# Mutating a minibinder against a Desulfurococcus dehydrogenase

Our target is the NAD-binding 6-phosphogluconate dehydrogenase from Desulfurococcus.

Target sequence: MVYRILVAGAGLMGSSLVRCLVSRGVEVFVYNRNVEKARSLCSTVKCRVIEDLDLMDNVDASVIFLFDDQAVMDFVYTLIEKNLLSRTGILMNSSTISPETSLMLYRMVRDHGGIYIEAPVYGSTDEASACNLVTMLAGDSGIEGKAREIALLYSSKIYWVGGIPKAMALKLALNNIGLIMPAVLAESLALLDSYDVDQELFSEIAGNLWFGNMVRRYLARINIPVSTPRFTISGAAKDYRVISYTLMLKGYTPLLSQAASNFYSLAARDVPGEDYPRAALYYRRKT

Starting minibinder: MKIILKGDKVKVEVKEADGIEYKVKLIKVGNKYMIDVDAFDKNGNFISNQVIAVDTEKRKAYFFDAEKGVTLVYDFETKELSELKER

Here is the predicted structure of the unmutated complex.
Amino acid sequence: MVYRILVAGAGLMGSSLVRCLVSRGVEVFVYNRNVEKARSLCSTVKCRVIEDLDLMDNVDASVIFLFDDQAVMDFVYTLIEKNLLSRTGILMNSSTISPETSLMLYRMVRDHGGIYIEAPVYGSTDEASACNLVTMLAGDSGIEGKAREIALLYSSKIYWVGGIPKAMALKLALNNIGLIMPAVLAESLALLDSYDVDQELFSEIAGNLWFGNMVRRYLARINIPVSTPRFTISGAAKDYRVISYTLMLKGYTPLLSQAASNFYSLAARDVPGEDYPRAALYYRRKT
Amino acid sequence: MKIILKGDKVKVEVKEADGIEYKVKLIKVGNKYMIDVDAFDKNGNFISNQVIAVDTEKRKAYFFDAEKGVTLVYDFETKELSELKER
Repeated sequence: MVYRILVAGAGLMGSSLVRCLVSRGVEVFVYNRNVEKARSLCSTVKCRVIEDLDLMDNVDASVIFLFDDQAVMDFVYTLIEKNLLSRTGILMNSSTISPETSLMLYRMVRDHGGIYIEAPVYGSTDEASACNLVTMLAGDSGIEGKAREIALLYSSKIYWVGGIPKAMALKLALNNIGLIMPAVLAESLALLDSYDVDQELFSEIAGNLWFGNMVRRYLARINIPVSTPRFTISGAAKDYRVISYTLMLKGYTPLLSQAASNFYSLAARDVPGEDYPRAALYYRRKT
Repeated sequence: MKIILKGDKVKVEVKEADGIEYKVKLIKVGNKYMIDVDAFDKNGNFISNQVIAVDTEKRKAYFFDAEKGVTLVYDFETKELSELKER
């Protein structure tokens, strides 16, 4: 009756997920490459640090929240090398990675007797800690019931998308939309600056248009720094690299996504850890 | 910068002959590579980011050419560079 869940990754989203799961009475284990992040988290909430994966207990599911394709692959490779797939329960990858990586991991885990599903989420750290994520699941159809059962612990809405890698492809499509707005606004603001157009007038006019709420939301997030980012500039840059790569492999030209990758990579040089809308401040006139 | 495909392994050779420093990250995913390239001038200023996809089975590299607005395809066997064509 008590779920036992490993969370792999104690970054922004992983730590927020841990807080949610603990609040729901889940027995939570935390693994992180930098063990001090896991120790710090578990000093504030009731979770148990896994310092050595060889010592992990059997769990019902392992939710993966790592930065990129390489981090997820390294973790899964380690599980396979150490013969730990029998202990991990369902491997639920919530990290944003390429669909090709996800498909490879699915085949590899299956071939070694494990169960891998995609479980990308929509929502920020606020939604994660409140158990209010939107979760998109993909995997073998026989696991849908159990996958939904686990995801319900931390999700307010769950979609079963079908087979791998459909959920990761869906996540990339959503992020392509959600992460573009600061880049668009950066250029819009530069147009205003170039001709001394009043930004308050721009905001008022935009507020009466169908996209006005989006403009208002992102202008505020561009101009108002936060001490803890909801999603980092380096994360946005990484996501657009994954989108561009995926599009090219599938025969498309990444006209906007490669440009967006450049936009975020520029800001990531100086402030990779800031909240991603802040990247618009680094779009500057060249001398 | 030069991308070399030997068997199923990609190697990236970087020369600083033009004063440009490249930071390259390779992620190998089965028979494919995701290659992330950041370029910097001699003063350390960011110039550009470029993503390159390599399919080691098809023996092709794919990358965006901003000047032409197309995906370019390099064939490692024929050493020809062409525009990506719709299937």

All the structures here are modeled, so every effect on binding is a prediction rather than a measurement.

## Trial 1: A53Q

We begin with A53Q in the binder's fifth strand, and it comes out behind in the prediction. Alanine rests against target Y245 and L249. Glutamine keeps both contacts and adds a hydrogen bond to the L249 backbone, but binder K32 loses its salt bridge with target E100, and binder M34 and N49 lose some packing. The longer side chain may disturb the surrounding fit. The starting design remains the current lead.

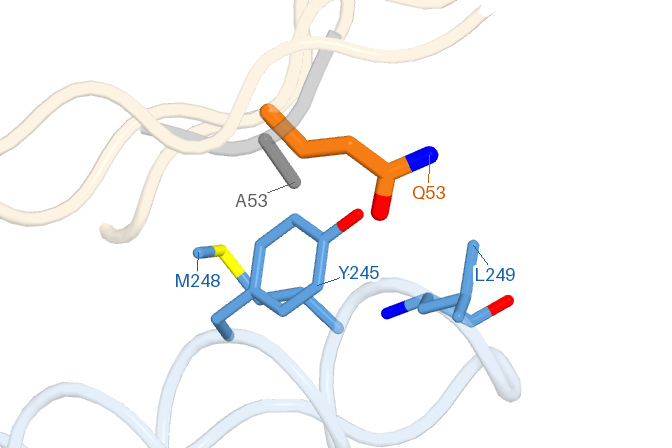
A53Q beside target Y245, M248 and L249, with the old side chain in gray, the new one in orange and the target in blue. Dashes in these pictures mark polar contacts in a single prediction; the text follows the consensus of the predictions, so the two can differ.

## Trial 2: E86Q

E86Q leaves predicted affinity about where it was. The glutamate, in a loop at the binder's end, has no lasting contact with the target, and glutamine only grazes target G251. A charge this peripheral seems to matter little, and we keep the current lead.

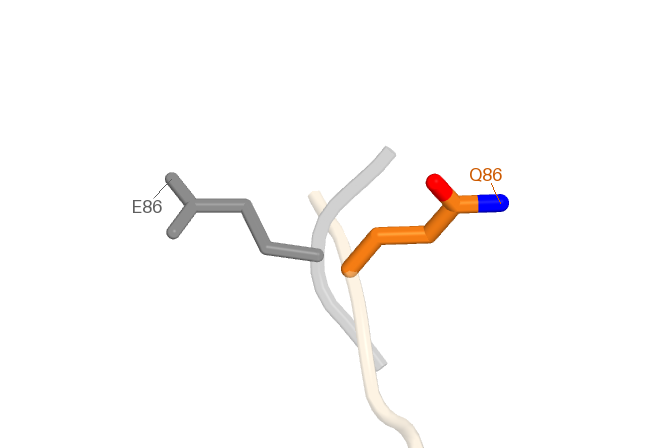
E86Q, with no target residue near enough to be drawn.

## Trial 3: L26H/F64Y/G69V

Together, L26H/F64Y/G69V are expected to reduce affinity. Binder position 26 loses a faint contact with target Q70. In the sixth strand, tyrosine covers the same target residues as phenylalanine, namely T253, P254, L255 and Q258, while position 69 stays marginal. Elsewhere, binder K25 loses its salt bridge with target D68, and binder M34 leaves target D69. Those losses may matter, but we cannot assign them to one mutation.

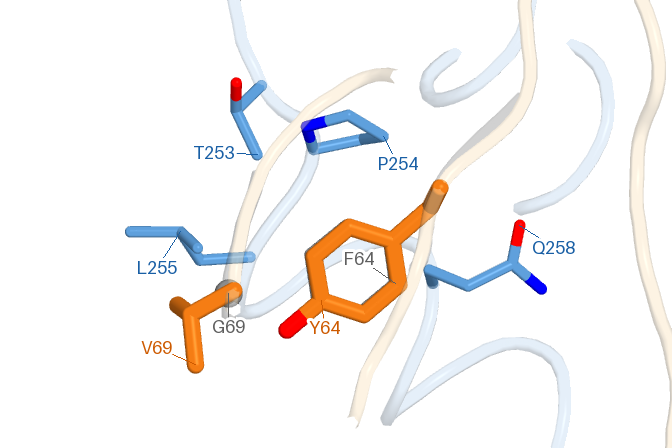
F64Y and G69V with target T253, P254, L255 and Q258.

## Trial 4: V29K

V29K falls far behind the current lead in the prediction. Valine, in the binder's third strand, sits against a largely nonpolar patch formed by target M73, T101 and M104. Lysine gives that up to reach target Y245 and form a salt bridge with D69, while binder I27 and M34 both lose contacts. The new charge pair apparently cannot repay the lost hydrophobic packing.

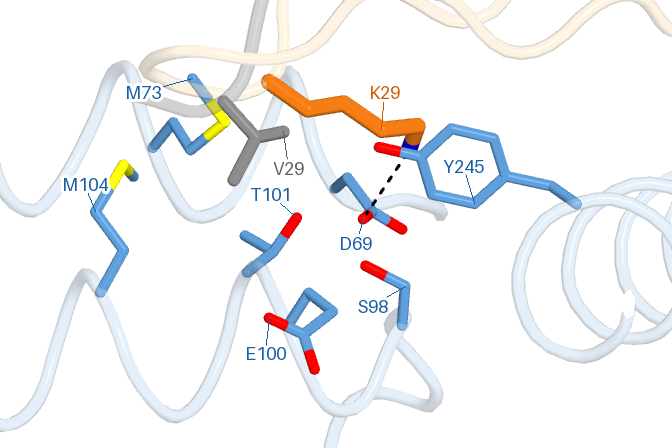
V29K among target D69, M73, S98, E100, T101, M104 and Y245.

## Trial 5: D38E/F40E/A53G

With D38E/F40E/A53G, we expect reduced affinity. In the binder's fourth strand, D38 had only skimmed target S265, and F40 lay against target R269. Both new glutamates form salt bridges with that arginine. Meanwhile, glycine gives up most of alanine's packing, binder V51 loses target R241 and M248, and binder N49 loses its side-chain hydrogen bond to target Q258. Plausibly, the central losses outweigh the added salt bridges, though no mutation is isolated.

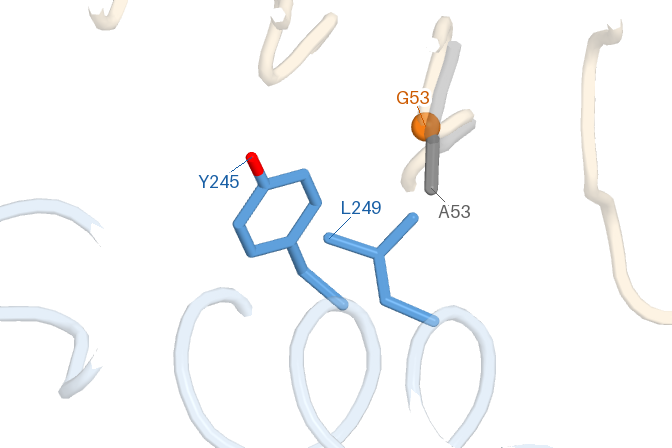
A53G next to target Y245 and L249.

## Trial 6: M34K/F64Y/V70A

The prediction puts M34K/F64Y/V70A behind the current lead. Binder M34, in the fourth strand, touches target D69, V242 and Y245. Lysine trades D69 for R241, bringing like charges together, which could be unfavorable. Binder positions 64 and 70 keep their partners. Binder D38 gains a salt bridge with target R241, and binder N49 shifts its packing toward that arginine, away from target N262 and S265.

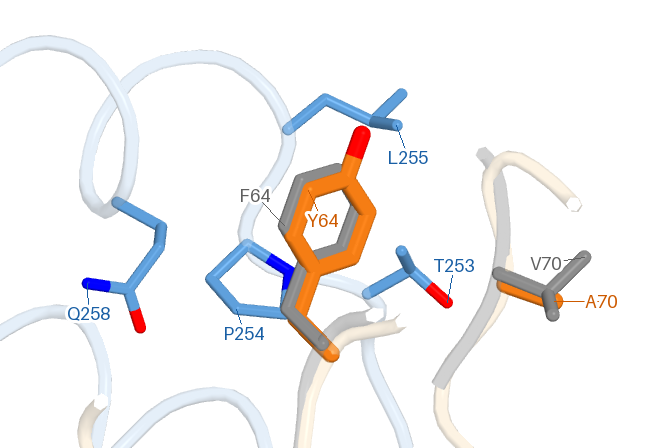
F64Y and V70A near target T253, P254, L255 and Q258.

## Trial 7: V51L

V51L is expected to reduce affinity sharply. Valine, in the binder's fifth strand, nestles among target R241, S244, Y245 and M248, with its backbone hydrogen-bonded to target Q258. With leucine, the binder can no longer be placed reliably, so we have no new contacts to read. The likely lesson is that this site is particular about shape: leucine is hydrophobic too, but it is longer and branches farther from the backbone.

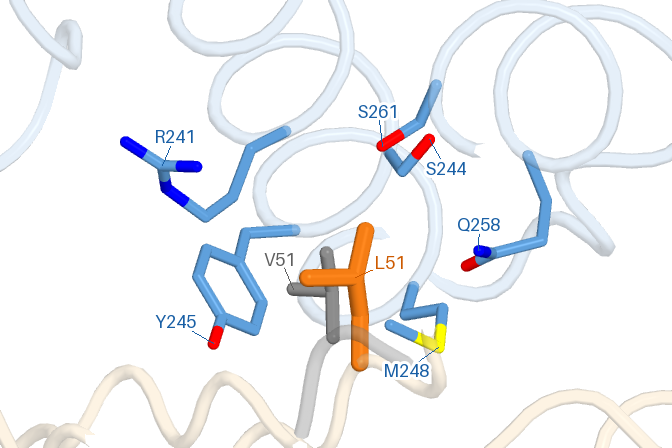
V51L amid target R241, S244, Y245, M248, Q258 and S261.

## Trial 8: V29I

V29I comes out ahead in the prediction. Isoleucine retains valine's contacts with target M73, T101 and M104 and also reaches target Y245. The gain comes even though binder K32 loses its salt bridge with target E100. Lysine at position 29 also reached Y245, but left the nonpolar patch, so the benefit probably lies in extending the packing while holding on to that patch. This design becomes the current lead.

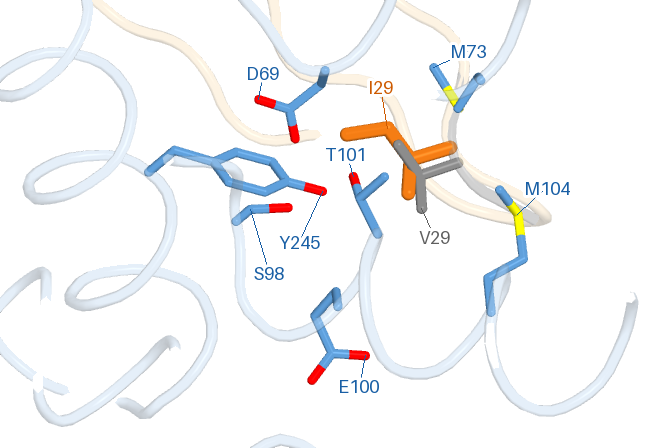
V29I with target D69, M73, S98, E100, T101, M104 and Y245.

## Trial 9: F46N/N49Q/F64Y

For F46N/N49Q/F64Y, the prediction is a large reduction in affinity. Binder F46 lies in a loop against target S265 and L266, which asparagine hardly reaches. Glutamine at 49 preserves the hydrogen bonds to target Q258, S261 and N262 and adds contact with R241, while tyrosine at 64 keeps the same neighbors. The K32 salt bridge returns, but binder V51 loses target R241, M248 and its backbone hydrogen bond to Q258. Either that loosening or the missing ring at 46 could contribute.

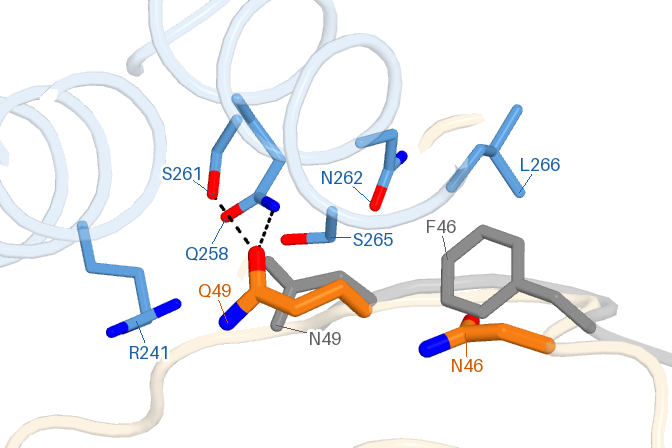
N49Q and F46N along target R241, Q258, S261, N262, S265 and L266.

## Trial 10: G30V/V51S/A53I

G30V/V51S/A53I comes out well behind in the prediction. Valine at binder loop position 30 firms up a faint contact with target M104, and isoleucine at 53 adds target M248. But serine at 51 keeps only the backbone hydrogen bond to target Q258, giving up all of valine's packing. Binder I29, Y62 and T71 each lose a contact as well. A small polar residue probably leaves the site at 51 underfilled, although the other mutations may share the cost.

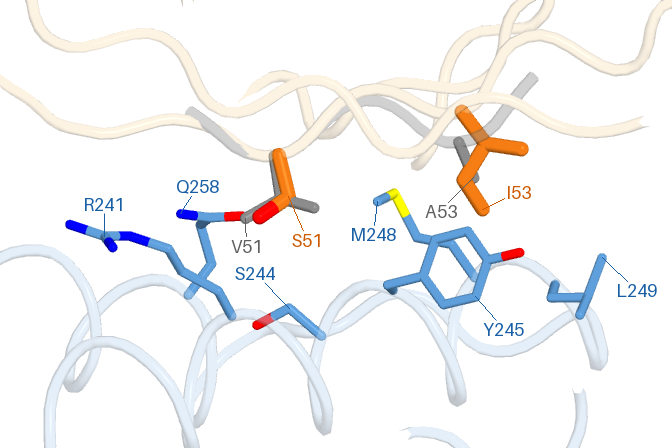
V51S and A53I facing target R241, S244, Y245, M248, L249 and Q258.

## Trial 11: M34I/S48Y/A53W

Combining M34I/S48Y/A53W is expected to reduce affinity greatly. In the current lead, binder M34 and A53 both lean on target Y245, and binder S48 just brushes target N262. The mutant yields no trustworthy bound arrangement. Tryptophan may be too bulky for alanine's place, but we have no contacts to test that idea.

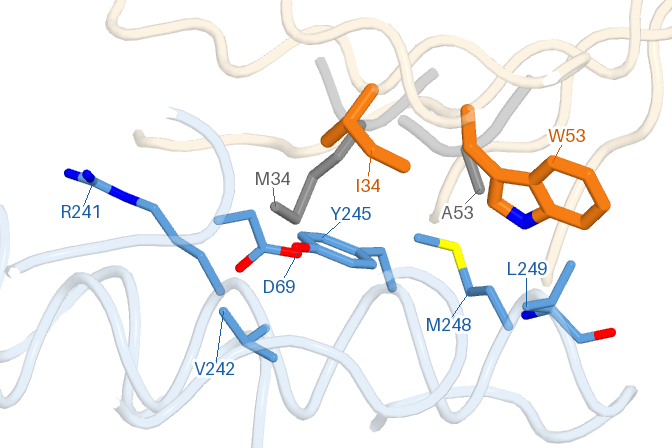
A53W and M34I with target D69, R241, V242, Y245, M248 and L249.

## Trial 12: D36E

D36E finishes roughly level with the current lead in the prediction. Either acid at this position in the binder's fourth strand lies against target R241 and forms a salt bridge with it, so the extra length seems tolerated. Binder K32 regains its salt bridge with target E100, while binder N49 loses packing against target N262. We stay with aspartate.

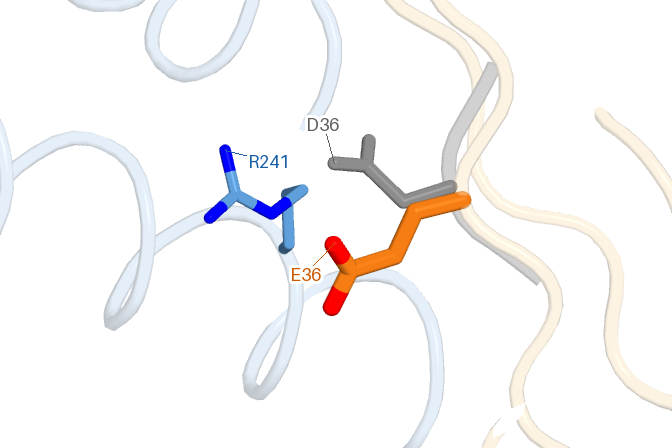
D36E opposite target R241.

## Trial 13: I27F/Y62F/L84Y

I27F/Y62F/L84Y trails by a wide margin in the prediction. Binder I27, in the third strand, rests on target Q70, whereas phenylalanine makes only glancing contact, and nearby binder K25 loses its salt bridge with target D68. Phenylalanine at 62 keeps target M248 and adds L249. Tyrosine at 84 keeps target G251 and hydrogen-bonds to the M248 backbone. The weakened edge around position 27 is one possible cause, but the contacts do not explain so large a drop.

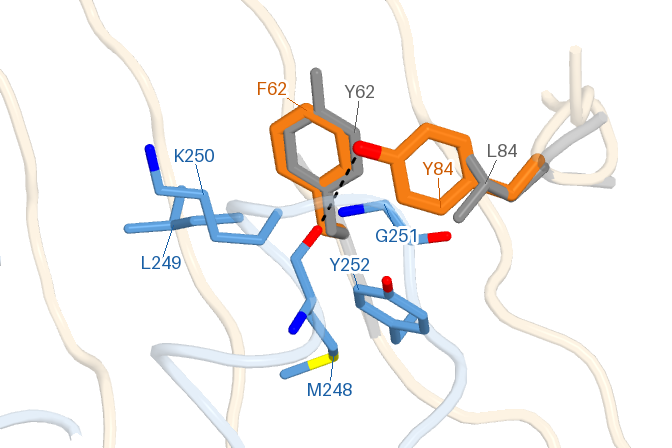
L84Y and Y62F beside target M248, L249, K250, G251 and Y252.

## Trial 14: K23D/Y62K/E86Q

K23D/Y62K/E86Q is expected to enhance affinity. In the binder's sixth strand, lysine keeps tyrosine's contact with target M248 and adds a hydrogen bond to its backbone. M248 lies near the end of a helix, where free carbonyls can suit a positively charged donor. Binder position 23 has no persistent target contact either way, Q86 just grazes target T253, and binder I29 adds target E100. Y62K is a plausible contributor, and E86Q alone changed little, but K23D is never tested separately. All three join V29I in the current lead.

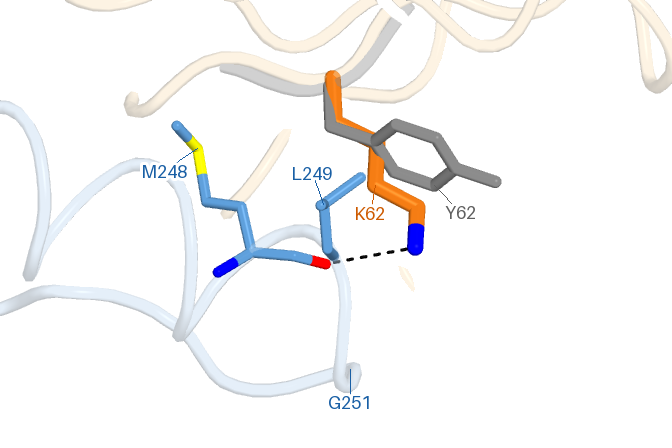
Y62K near target M248, L249 and G251.

## Trial 15: F46L/K62Q/L84F

With F46L/K62Q/L84F, the design drops far behind in the prediction. Yet leucine at 46 still meets target S265 and L266, glutamine at 62 keeps both interactions with target M248, and phenylalanine at 84 still meets target G251. Only binder T71 loses a contact, with M248. The ring at 46 or the charge at 62 may matter, but the contacts leave the size of this loss unexplained.

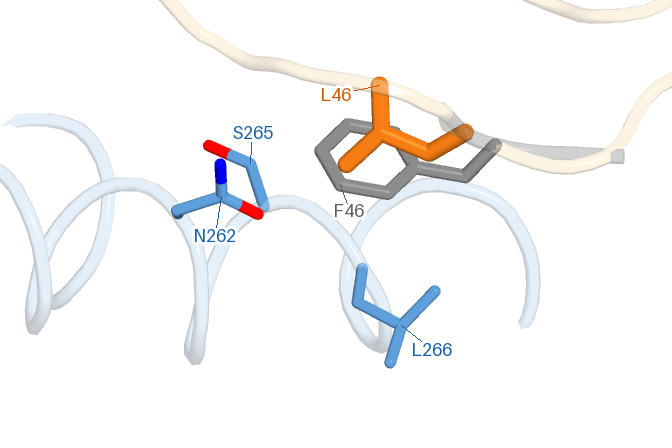
F46L against target N262, S265 and L266.

## Trial 16: Y33R/V51F/K62A

We expect a steep reduction in affinity from Y33R/V51F/K62A, and the modeled placement becomes unreliable. Binder Y33 had only a light contact with target Y245. Alanine at 62 cannot supply lysine's side-chain hydrogen bond, and phenylalanine at 51 puts a ring where even leucine was poorly tolerated. Crowding at 51 is a reasonable guess, though it is not isolated here.

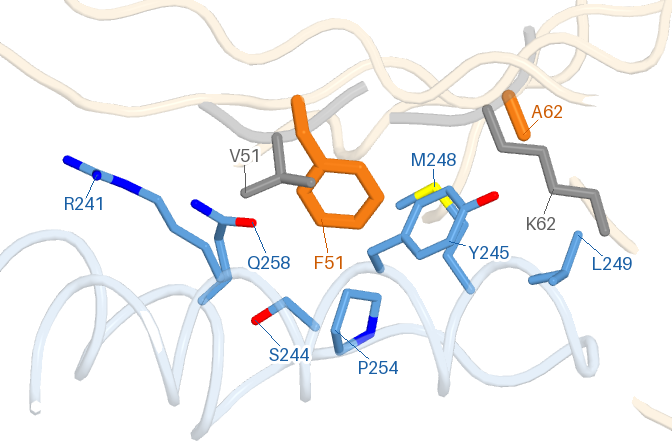
V51F and K62A with target R241, S244, Y245, M248, L249, P254 and Q258.

## Trial 17: V70A

V70A makes no appreciable difference to predicted affinity. In the binder's seventh strand, both valine and alanine only skim target T253, so there seems to be little packing to lose. This also suggests that V70A was not the main cost in trial 6. The current lead stands.

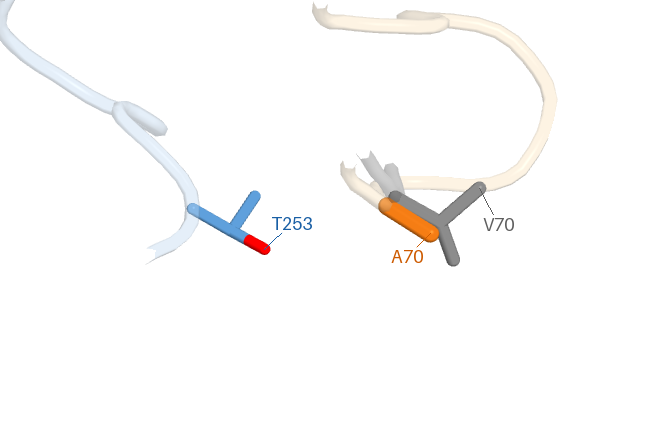
V70A near target T253.

## What this target wants from a binder

The best design overall is the one from trial 14, carrying K23D/V29I/Y62K/E86Q. It comes out ahead of the start in the prediction, and its interface is modeled with confidence.

Final sequence: MKIILKGDKVKVEVKEADGIEYDVKLIKIGNKYMIDVDAFDKNGNFISNQVIAVDTEKRKAKFFDAEKGVTLVYDFETKELSELKQR

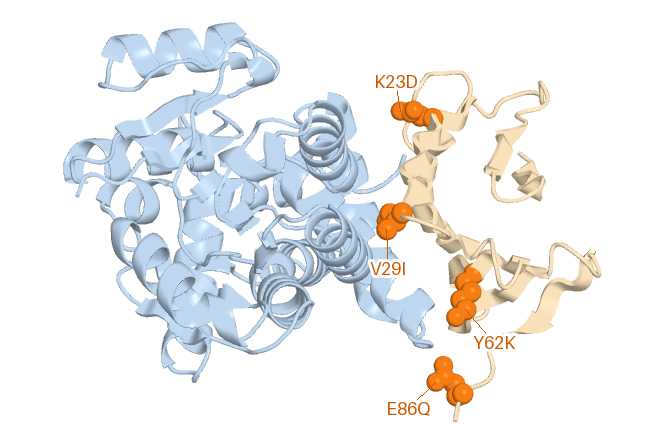
The final complex, with the target in pale blue, the binder in pale orange and the side chains that differ from the start as orange spheres.

The predictions favor closely fitted nonpolar side chains against the target helix bearing R241, Y245 and M248. Binder position 51 prefers valine, since every replacement tried belongs to a design far behind, and position 53 does best with alanine. Position 29 favors isoleucine, spanning target M73, T101, M104 and Y245. Binder I27, M34, F46 and F64 supply further packing, although their mutations were tested only in combinations.

Around that core, the predictions favor keeping an acid at binder position 36 for target R241, and the hydrogen bonds from binder N49 and T71 to the target surfaces around Q258 and T253. Lysine at 62, bonded to the target M248 backbone, is part of the favored combination. Binder positions 70 and 86 appear forgiving.

What the predictions discourage is resizing binder position 51, enlarging 53, or putting a positive charge at 29. Above all, they disfavor buying a new salt bridge or hydrogen bond at the expense of the packing already there.